The binder covers a mostly helical surface of RelE, the toxin of a Yersiniaceae addiction module, where a hydrophobic patch lies between charged side chains. All structures and binding outcomes here come from computation, not from measurement.

Target sequence: MYDVTVLPAAQKELRKLPMPLYVSLVDAIEELEFHGPALQDPQVRYVGNGMREVRVTTQDGLGRAFYFFMQGRRIYVVHILHKKTAKTPRQDLELAIERMKNIKRNEYERC

Starting binder: MSFRLTPEQREQLRELKAAPGAEAEAAFQSVMKEYPDLSIPELLVRIFEKIEKVLERQRRRRQ

Predicted complex (target, then binder):
Amino acid sequence: MYDVTVLPAAQKELRKLPMPLYVSLVDAIEELEFHGPALQDPQVRYVGNGMREVRVTTQDGLGRAFYFFMQGRRIYVVHILHKKTAKTPRQDLELAIERMKNIKRNEYERC
Amino acid sequence: MSFRLTPEQREQLRELKAAPGAEAEAAFQSVMKEYPDLSIPELLVRIFEKIEKVLERQRRRRQ
Repeated sequence: MYDVTVLPAAQKELRKLPMPLYVSLVDAIEELEFHGPALQDPQVRYVGNGMREVRVTTQDGLGRAFYFFMQGRRIYVVHILHKKTAKTPRQDLELAIERMKNIKRNEYERC
Repeated sequence: MSFRLTPEQREQLRELKAAPGAEAEAAFQSVMKEYPDLSIPELLVRIFEKIEKVLERQRRRRQ
């Protein structure tokens, strides 16, 4: 249904997670592909600037994936966060926004 | 990129989510180290292959 792109930088962040978080976030990303905007519940939060966050909970902690929608049924997953990281929530949101802006800029500059 | 799991692979995914262990975690980390450039769908194939054997051994020991 939707075309989900996980940025290379986000794939690197995802690979560093413990196995339960990795598999739970991958499962959530697959559900996002099928459901798109309909994926809601307590799993999904709006974090401003058009950004959404899907959350998964395991015994190893809380995993989060920041994503946004582009036209044409496209979704970009731009940042992966684990509760054990030293970063503050504001820094993670700012990183996700920066990556989103880079994606939008690159779409203009491909010509 | 989209990936589609078989019903059996989805069940394996659920088992990994529900029952992590040091042996399974070590196998998972080994795959991540061995294949630094693989995409998520390709990594999942490698993960299921390596961890399926670990899960089978764990099930047999619990009988």

Each step mutates the parent sequence, the best design so far, and is compared with it. Residues belong to the binder unless marked as the target's.

Step 1. Gln29 and Met32 lie in helix 2. Gln29 grazes target Leu17 and Pro18, while Met32 rests against target Arg15 and Tyr22, its backbone hydrogen-bonding to that arginine. What does Gln29Leu + Met32Glu do?

Result: The design ranks far lower. Leu29 finds no steady partner, and Glu32 forms a salt bridge with target Arg15 but loses the tyrosine and the backbone bond. Burying a charge may cost more than the bridge returns.

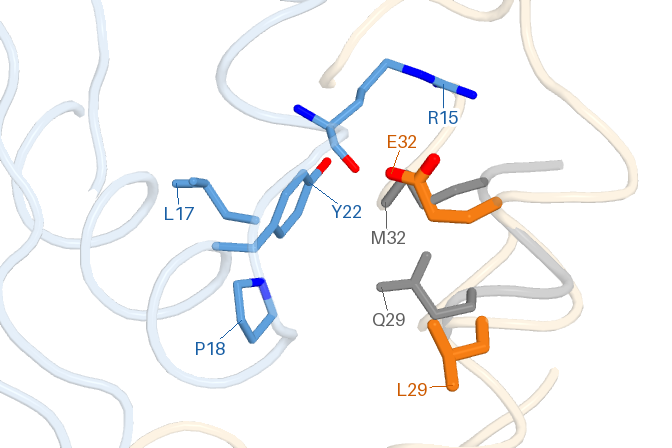
Met32Glu and Gln29Leu near target Arg15 and Tyr22, with old side chains gray, new ones orange and target residues blue. Dashes in these pictures mark polar contacts in a single prediction; only those that persist from model to model count as bonds in the text.

Step 2. Leu13 in helix 1 lies against target Val23 and Asp27, and Ala24 in helix 2 against target Met19. How does Leu13Glu + Ala24Gly fare?

Result: It is expected to be a weaker binder. Glu13 brings negative charge beside target Asp27, and Gly24 all but loses target Met19. Both repulsion and lost packing could contribute.

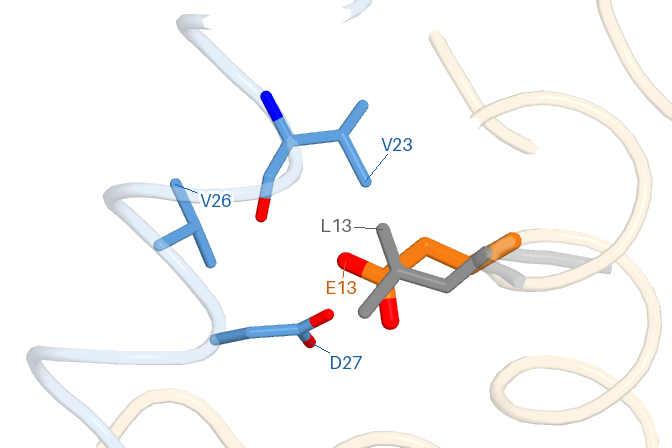
Leu13Glu with target Val23, Val26 and Asp27.

Step 3. In the loops, Arg4 forms a salt bridge with target Glu33, and Ile40 touches target Val6, Gln11 and Val26. What follows from Arg4Tyr + Ile40Leu?

Result: The pair is predicted to be neutral. Tyr4 has no lasting contact, while Leu40 trades target Val26 for Leu14 and adds a backbone bond to target Gln11. The salt bridge is either dispensable or compensated.

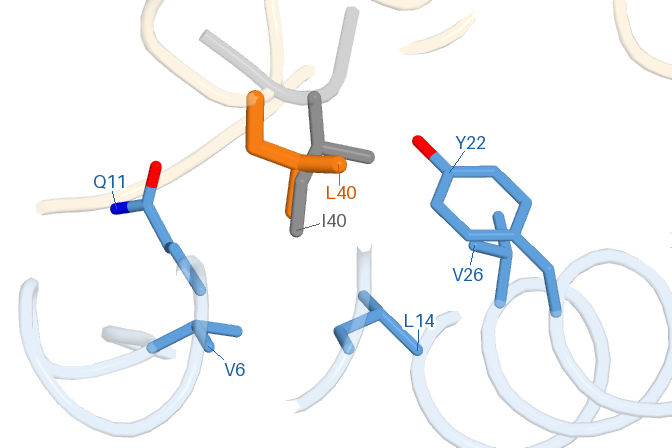
Ile40Leu with target Val6, Gln11, Leu14 and Val26.

Step 4. Phe3, in the N-terminal loop, meets target Val26 and Glu30, while Phe28 in helix 2 meets target Met19 and Tyr22. What is the effect of Phe3Arg + Phe28Met?

Result: It is computed to be unfavorable. Arg3 loses its hold on the target, whereas Met28 keeps the same partners, making position 3 the likelier cause.

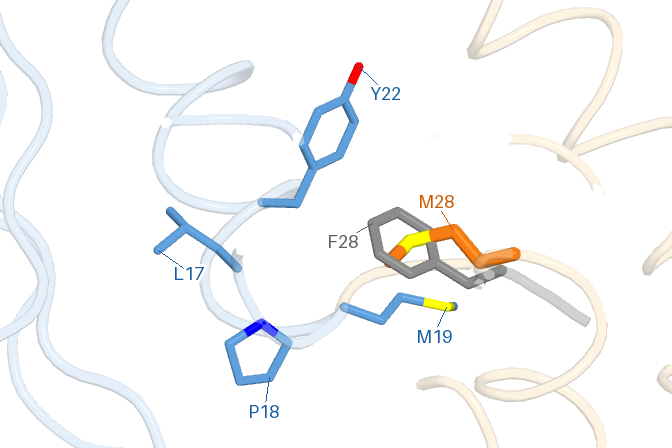
Phe28Met with target Met19 and Tyr22.

Step 5. Met32 contacts target Arg15 and Tyr22, and its neighbor Lys33 has no steady partner. How does Met32Val + Lys33Arg compare?

Result: The ranking hardly moves. Val32 keeps only its packing with target Arg15, and Arg33 stays free. The tyrosine contact and backbone bond at position 32 therefore seem optional.

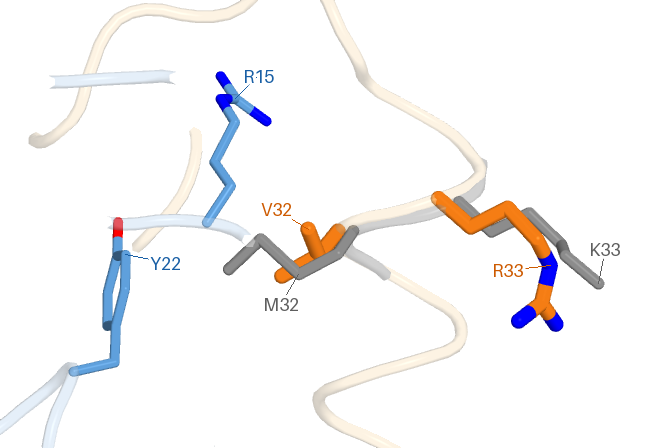
Met32Val and Lys33Arg with target Arg15 and Tyr22.

Step 6. Leu13 touches target Val23 and Asp27. Glu25 in helix 2 lies along target Pro18 and Met19, hydrogen-bonding to the latter's backbone. What comes of Leu13Phe + Glu25Asn?

Result: A much weaker binder is expected. Phe13 also reaches target Val26, while the shorter Asn25 keeps the hydrogen bond but loses the packing. That loss, or crowding by the ring, may be responsible.

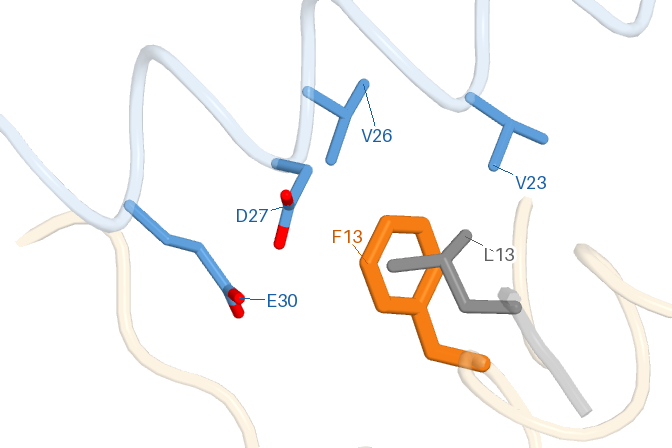
Leu13Phe with target Val23, Val26 and Asp27.

Step 7. The terminal Met1 brushes target Val4, and Ile40 sits against target Val6, Gln11 and Val26. What does Met1Gln + Ile40Ser do?

Result: The design ranks higher and becomes the parent sequence. Gln1 remains peripheral. Ser40 gives up the packing but makes a backbone bond to target Gln11, while Leu38 bonds to target Arg15 and Leu44 reaches target Tyr22. A small residue may let the loop settle, although Leu40 gained these contacts too without a net benefit.

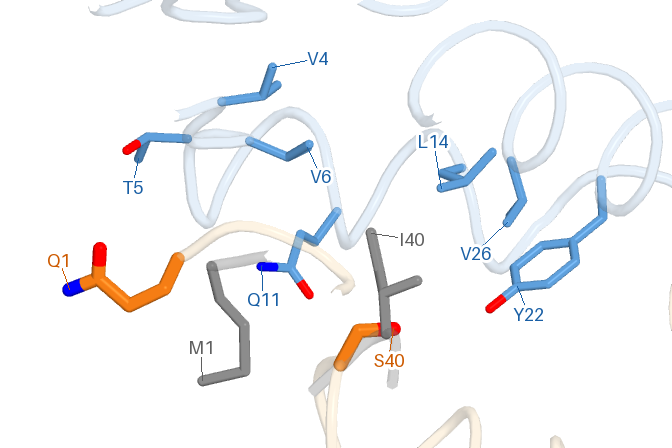
Ile40Ser and Met1Gln with target Val4, Val6 and Gln11.

Step 8. Phe3 now nestles among target Val6, Leu14, Val26 and Ile29, and Leu13 covers target Val23, Val26 and Asp27. How does Phe3Asp + Leu13Gln fare?

Result: The pair is predicted to be strongly deleterious. Asp3 leaves the pocket, and Gln13 loses target Val26, though it bonds to the backbone of target Val23. Polar groups probably suit this greasy patch poorly.

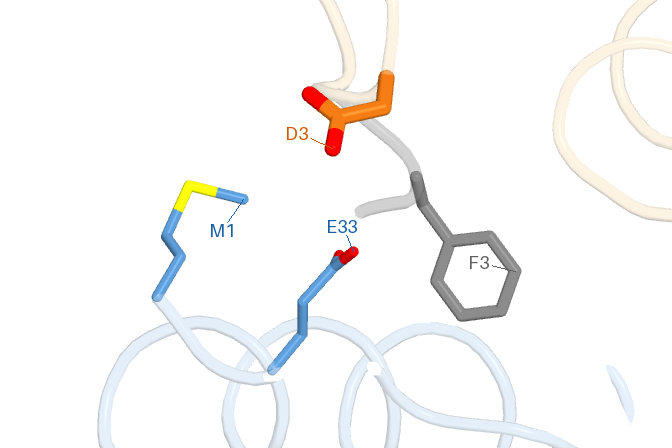
Phe3Asp with target Met1 and Glu33, the old binder laid onto the new pose.

Step 9. Leu16 in helix 1 contacts target Met19 and Val23, and the loop residue Tyr35 bonds through its backbone to target Arg15. What follows from Leu16Gln + Tyr35Trp?

Result: It ranks far lower. Trp35 keeps the bond, but Gln16 only skims target Met19, the pose shifts and Phe3 loses much of its pocket. New salt bridges to target Asp27 apparently cannot replace the hydrophobic fit.

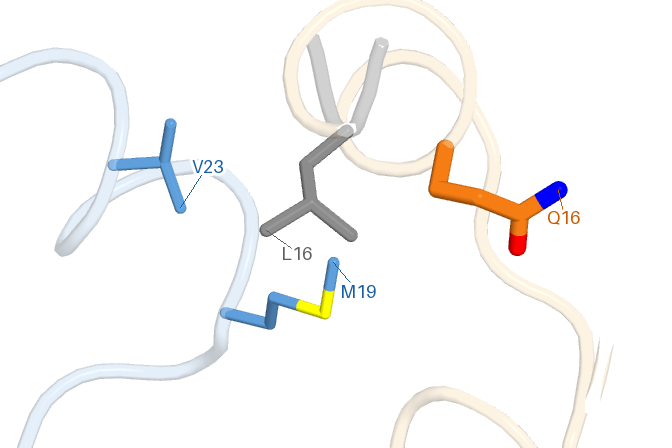
Leu16Gln with target Met19 and Val23.

Step 10. Phe3 occupies the pocket around target Val26, and Ser40 has its backbone bond to target Gln11. How does Phe3Leu + Ser40Val compare?

Result: Predicted binding is about the same. Leu3 retains only target Ile29 from the pocket but pairs backbones with target Val4. Val40 exchanges its bond for contact with target Val26, perhaps offsetting the missing ring.

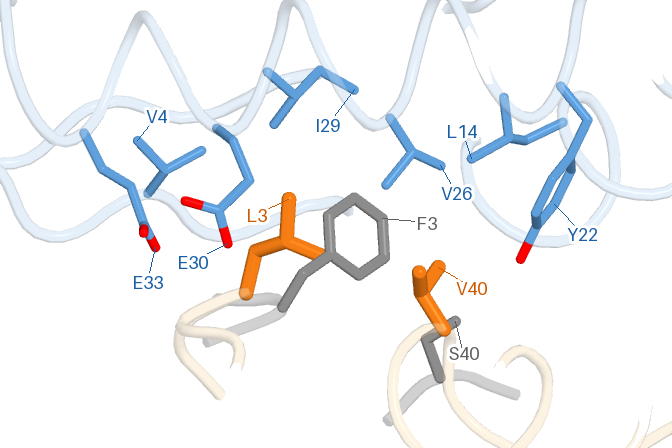
Phe3Leu and Ser40Val with target Val4, Val26 and Ile29.

Step 11. Ala24 touches target Met19, and the Tyr35 backbone bonds to target Arg15. What is the effect of Ala24Arg + Tyr35Arg?

Result: It is computed to be highly unfavorable. Both contacts survive, although Ser40 loses target Gln11 and Ile47 loses target Tyr22. The contacts at the mutated sites do not explain the drop.

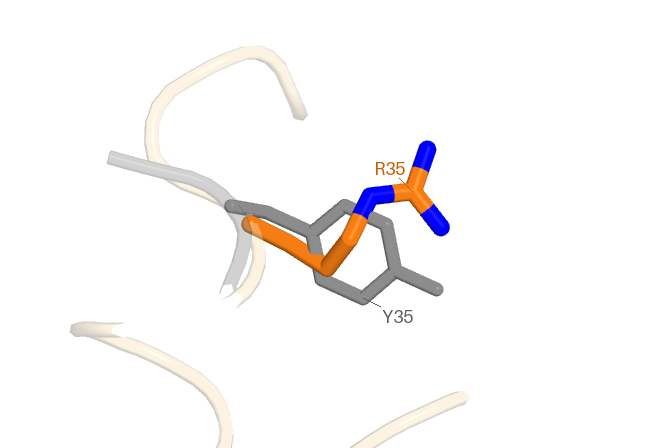
Tyr35Arg, with no target residue close enough to be drawn.

Step 12. Gln1 grazes target Val4 and Thr5, and Leu5 in the same loop rests on target Glu30. What comes of Gln1His + Leu5Tyr?

Result: The design is expected to be a weaker binder. His1 hydrogen-bonds to target Thr5. Tyr5 adds target Val26, which Leu13 loses, so the ring may displace a useful neighbor.

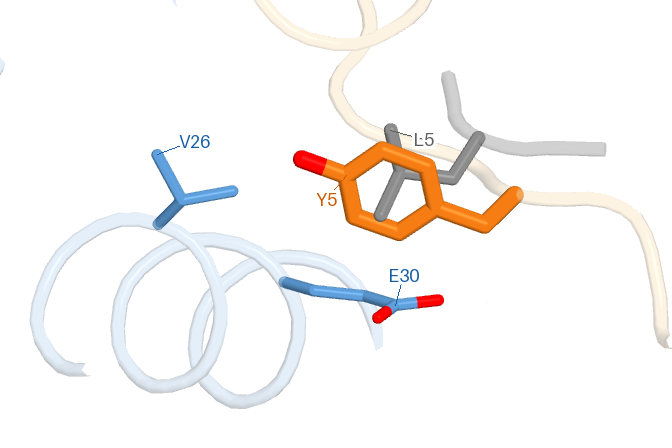
Leu5Tyr with target Val26 and Glu30.

Step 13. Arg4 makes a salt bridge with target Glu33 and a backbone bond to target Glu30, while Phe28 lies against target Met19 and Tyr22. What does Arg4Glu + Phe28Val do?

Result: It ranks far lower, and the binder cannot be placed reliably. Charge reversal beside glutamates and a shrunken hydrophobic side chain are both plausible causes, but the new contacts are unknown.

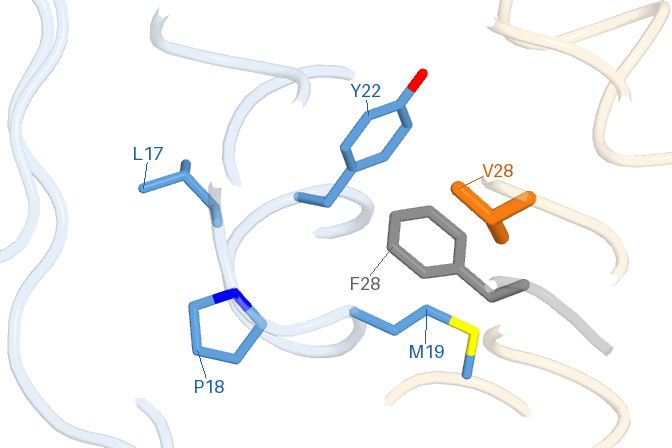
Phe28Val with target Met19 and Tyr22.

Step 14. Gln1 skims target Val4 and Thr5, and Ile51 in helix 3 has no steady target partner. How does Gln1His + Ile51Val fare?

Result: The pair is predicted to be beneficial and is carried forward. His1 only brushes target Val4 and Val51 stays off the interface, so contacts do not explain the gain. It does cast suspicion on Leu5Tyr in step 12.

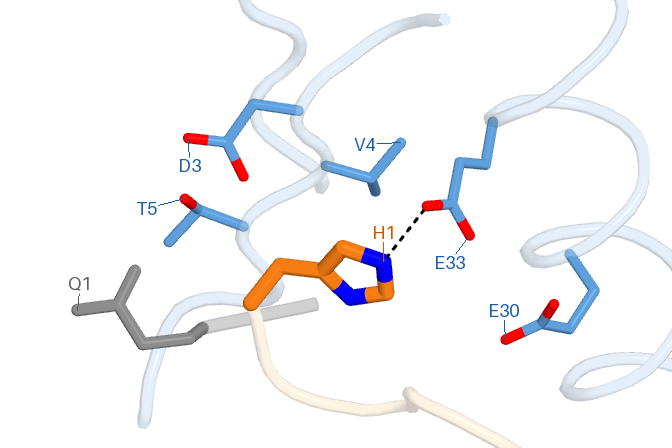
Gln1His with target Asp3, Val4 and Thr5.

Step 15. Met32 and, from helix 3, Leu43 both lean on target Arg15, to which Met32 also makes a backbone bond. What follows from Met32Phe + Leu43Ile?

Result: A far weaker binder is expected. Phe32 reaches target Tyr22 but loses the bond, and Ile43 makes only glancing contact. Extra bulk or altered branching may spoil the fit around the arginine.

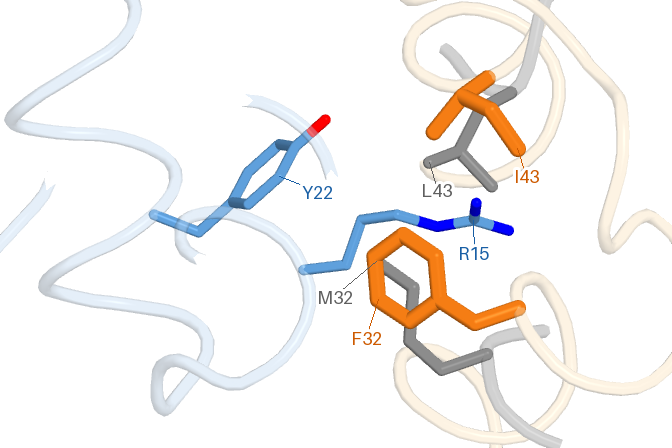
Met32Phe and Leu43Ile with target Arg15 and Tyr22.

Step 16. Ser2, near the terminus, grazes target Val4, and Gln12 in helix 1 has no lasting contact. How does Ser2Arg + Gln12Met compare?

Result: The change is predicted to be neutral. Arg2 and Arg4 form salt bridges with target Asp3, and Met12 stays free. Ion pairs at the rim probably gain little in competition with water.

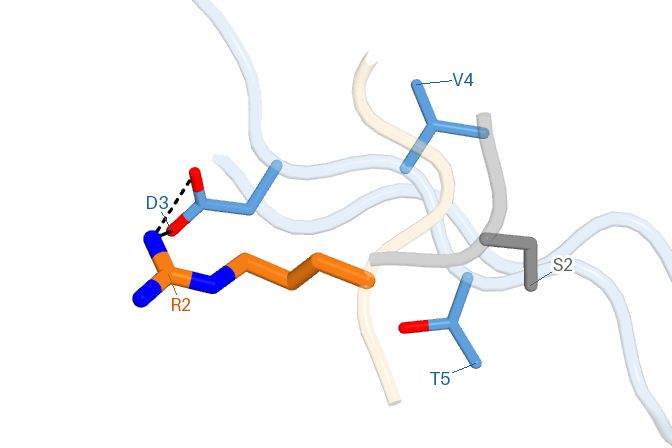
Ser2Arg with target Asp3, Val4 and Thr5, the old binder laid onto the new pose.

Step 17. Ser2 brushes target Val4, and the Ser40 backbone bonds to target Gln11. What is the effect of Ser2Arg + Ser40Ile?

Result: The design ranks lower. Arg2 again pairs with target Asp3. Ile40 touches target Val6, Gln11, Leu14 and Val26, but the backbone bonds of positions 38 and 40 disappear. Given step 16, isoleucine is the likelier cause.

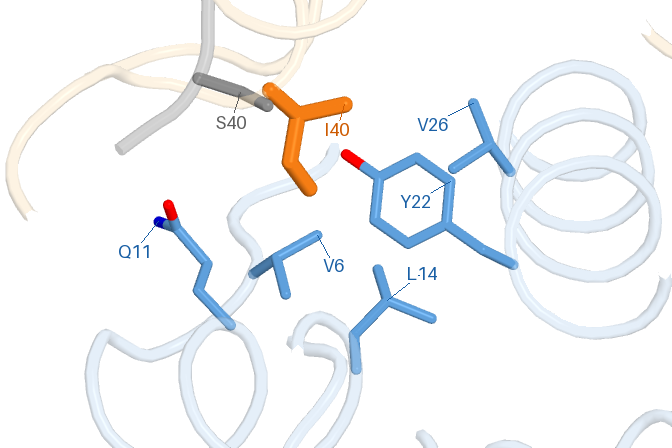
Ser40Ile with target Val6, Gln11, Leu14 and Val26.

Step 18. Ser2 skims target Val4, while Phe3 sits against target Val6, Val26 and Ile29. What comes of Ser2Arg + Phe3Leu?

Result: This is computed to be very unfavorable. Arg2 makes only slight contact, and Leu3 loses both target valines, though its backbone bonds to target Glu33. Unlike in step 10, no Val40 covers for the ring, which may matter.

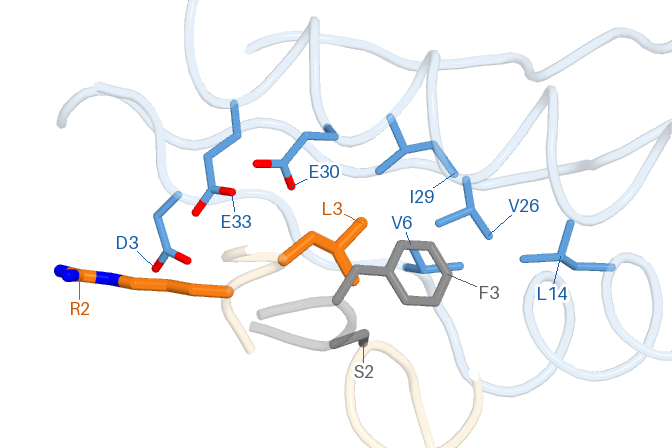
Phe3Leu and Ser2Arg with target Val6, Val26, Ile29 and Glu33.

Step 19. Phe3 contacts target Val6, Val26 and Ile29, and the loop residue Pro36 grazes target Arg15. What does Phe3Leu + Pro36Ala do?

Result: It ranks far lower. Ala36 gains a backbone bond to target Arg15, but Leu3 again loses the valines and Ser40 loses target Gln11. The repeated pattern points toward Phe3Leu without isolating it.

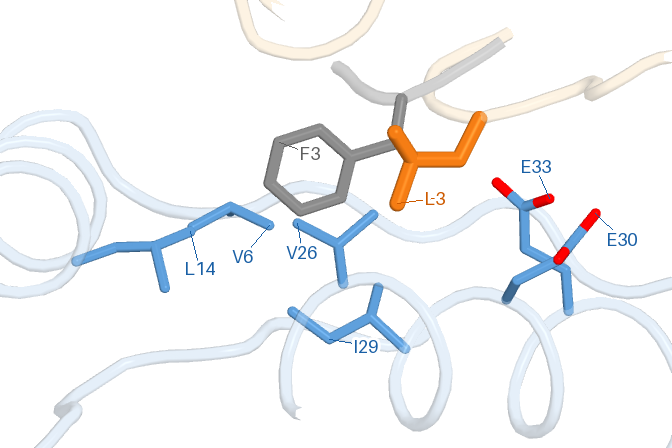
Phe3Leu with target Val6, Val26 and Ile29.

The best design comes from step 14 and carries Met1His + Ile40Ser + Ile51Val. It ranks far higher than the start, with a confidently predicted interface.

Final binder: HSFRLTPEQREQLRELKAAPGAEAEAAFQSVMKEYPDLSSPELLVRIFEKVEKVLERQRRRRQ

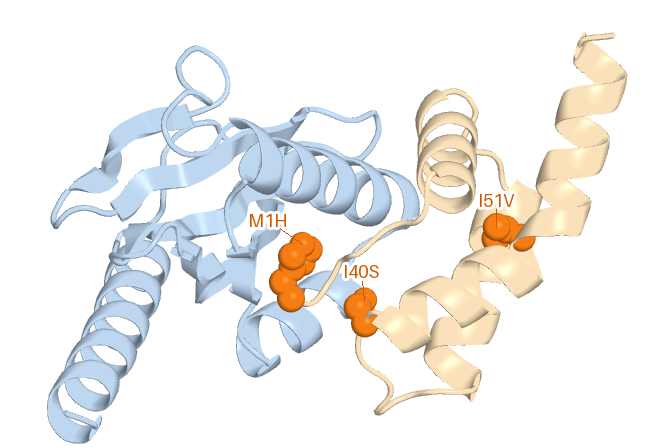
The final complex, with the target pale blue, the binder pale orange and side chains that differ from the start as orange spheres.

Since mutations always came in pairs, preferences at single positions are inferences. The predictions favor a hydrophobic center: Phe3 against target Val6, Val26 and Ile29, leucines at 13 and 16 over target Val23, and a large nonpolar residue at 28 against target Met19 and Tyr22. Around target Arg15, they favor Leu43, methionine or valine at 32, and backbone bonds from the loop. Serine suits position 40 near target Gln11 better than isoleucine does, though valine is tolerated alongside Leu3. Arg10 and Lys17 complement target Glu30 and Asp27, but were never varied.

The predictions argue against polar or charged residues in the hydrophobic center, acids beside target carboxylates, and added rings at 5, 13 or 32. Extra salt bridges alone bring no evident predicted gain.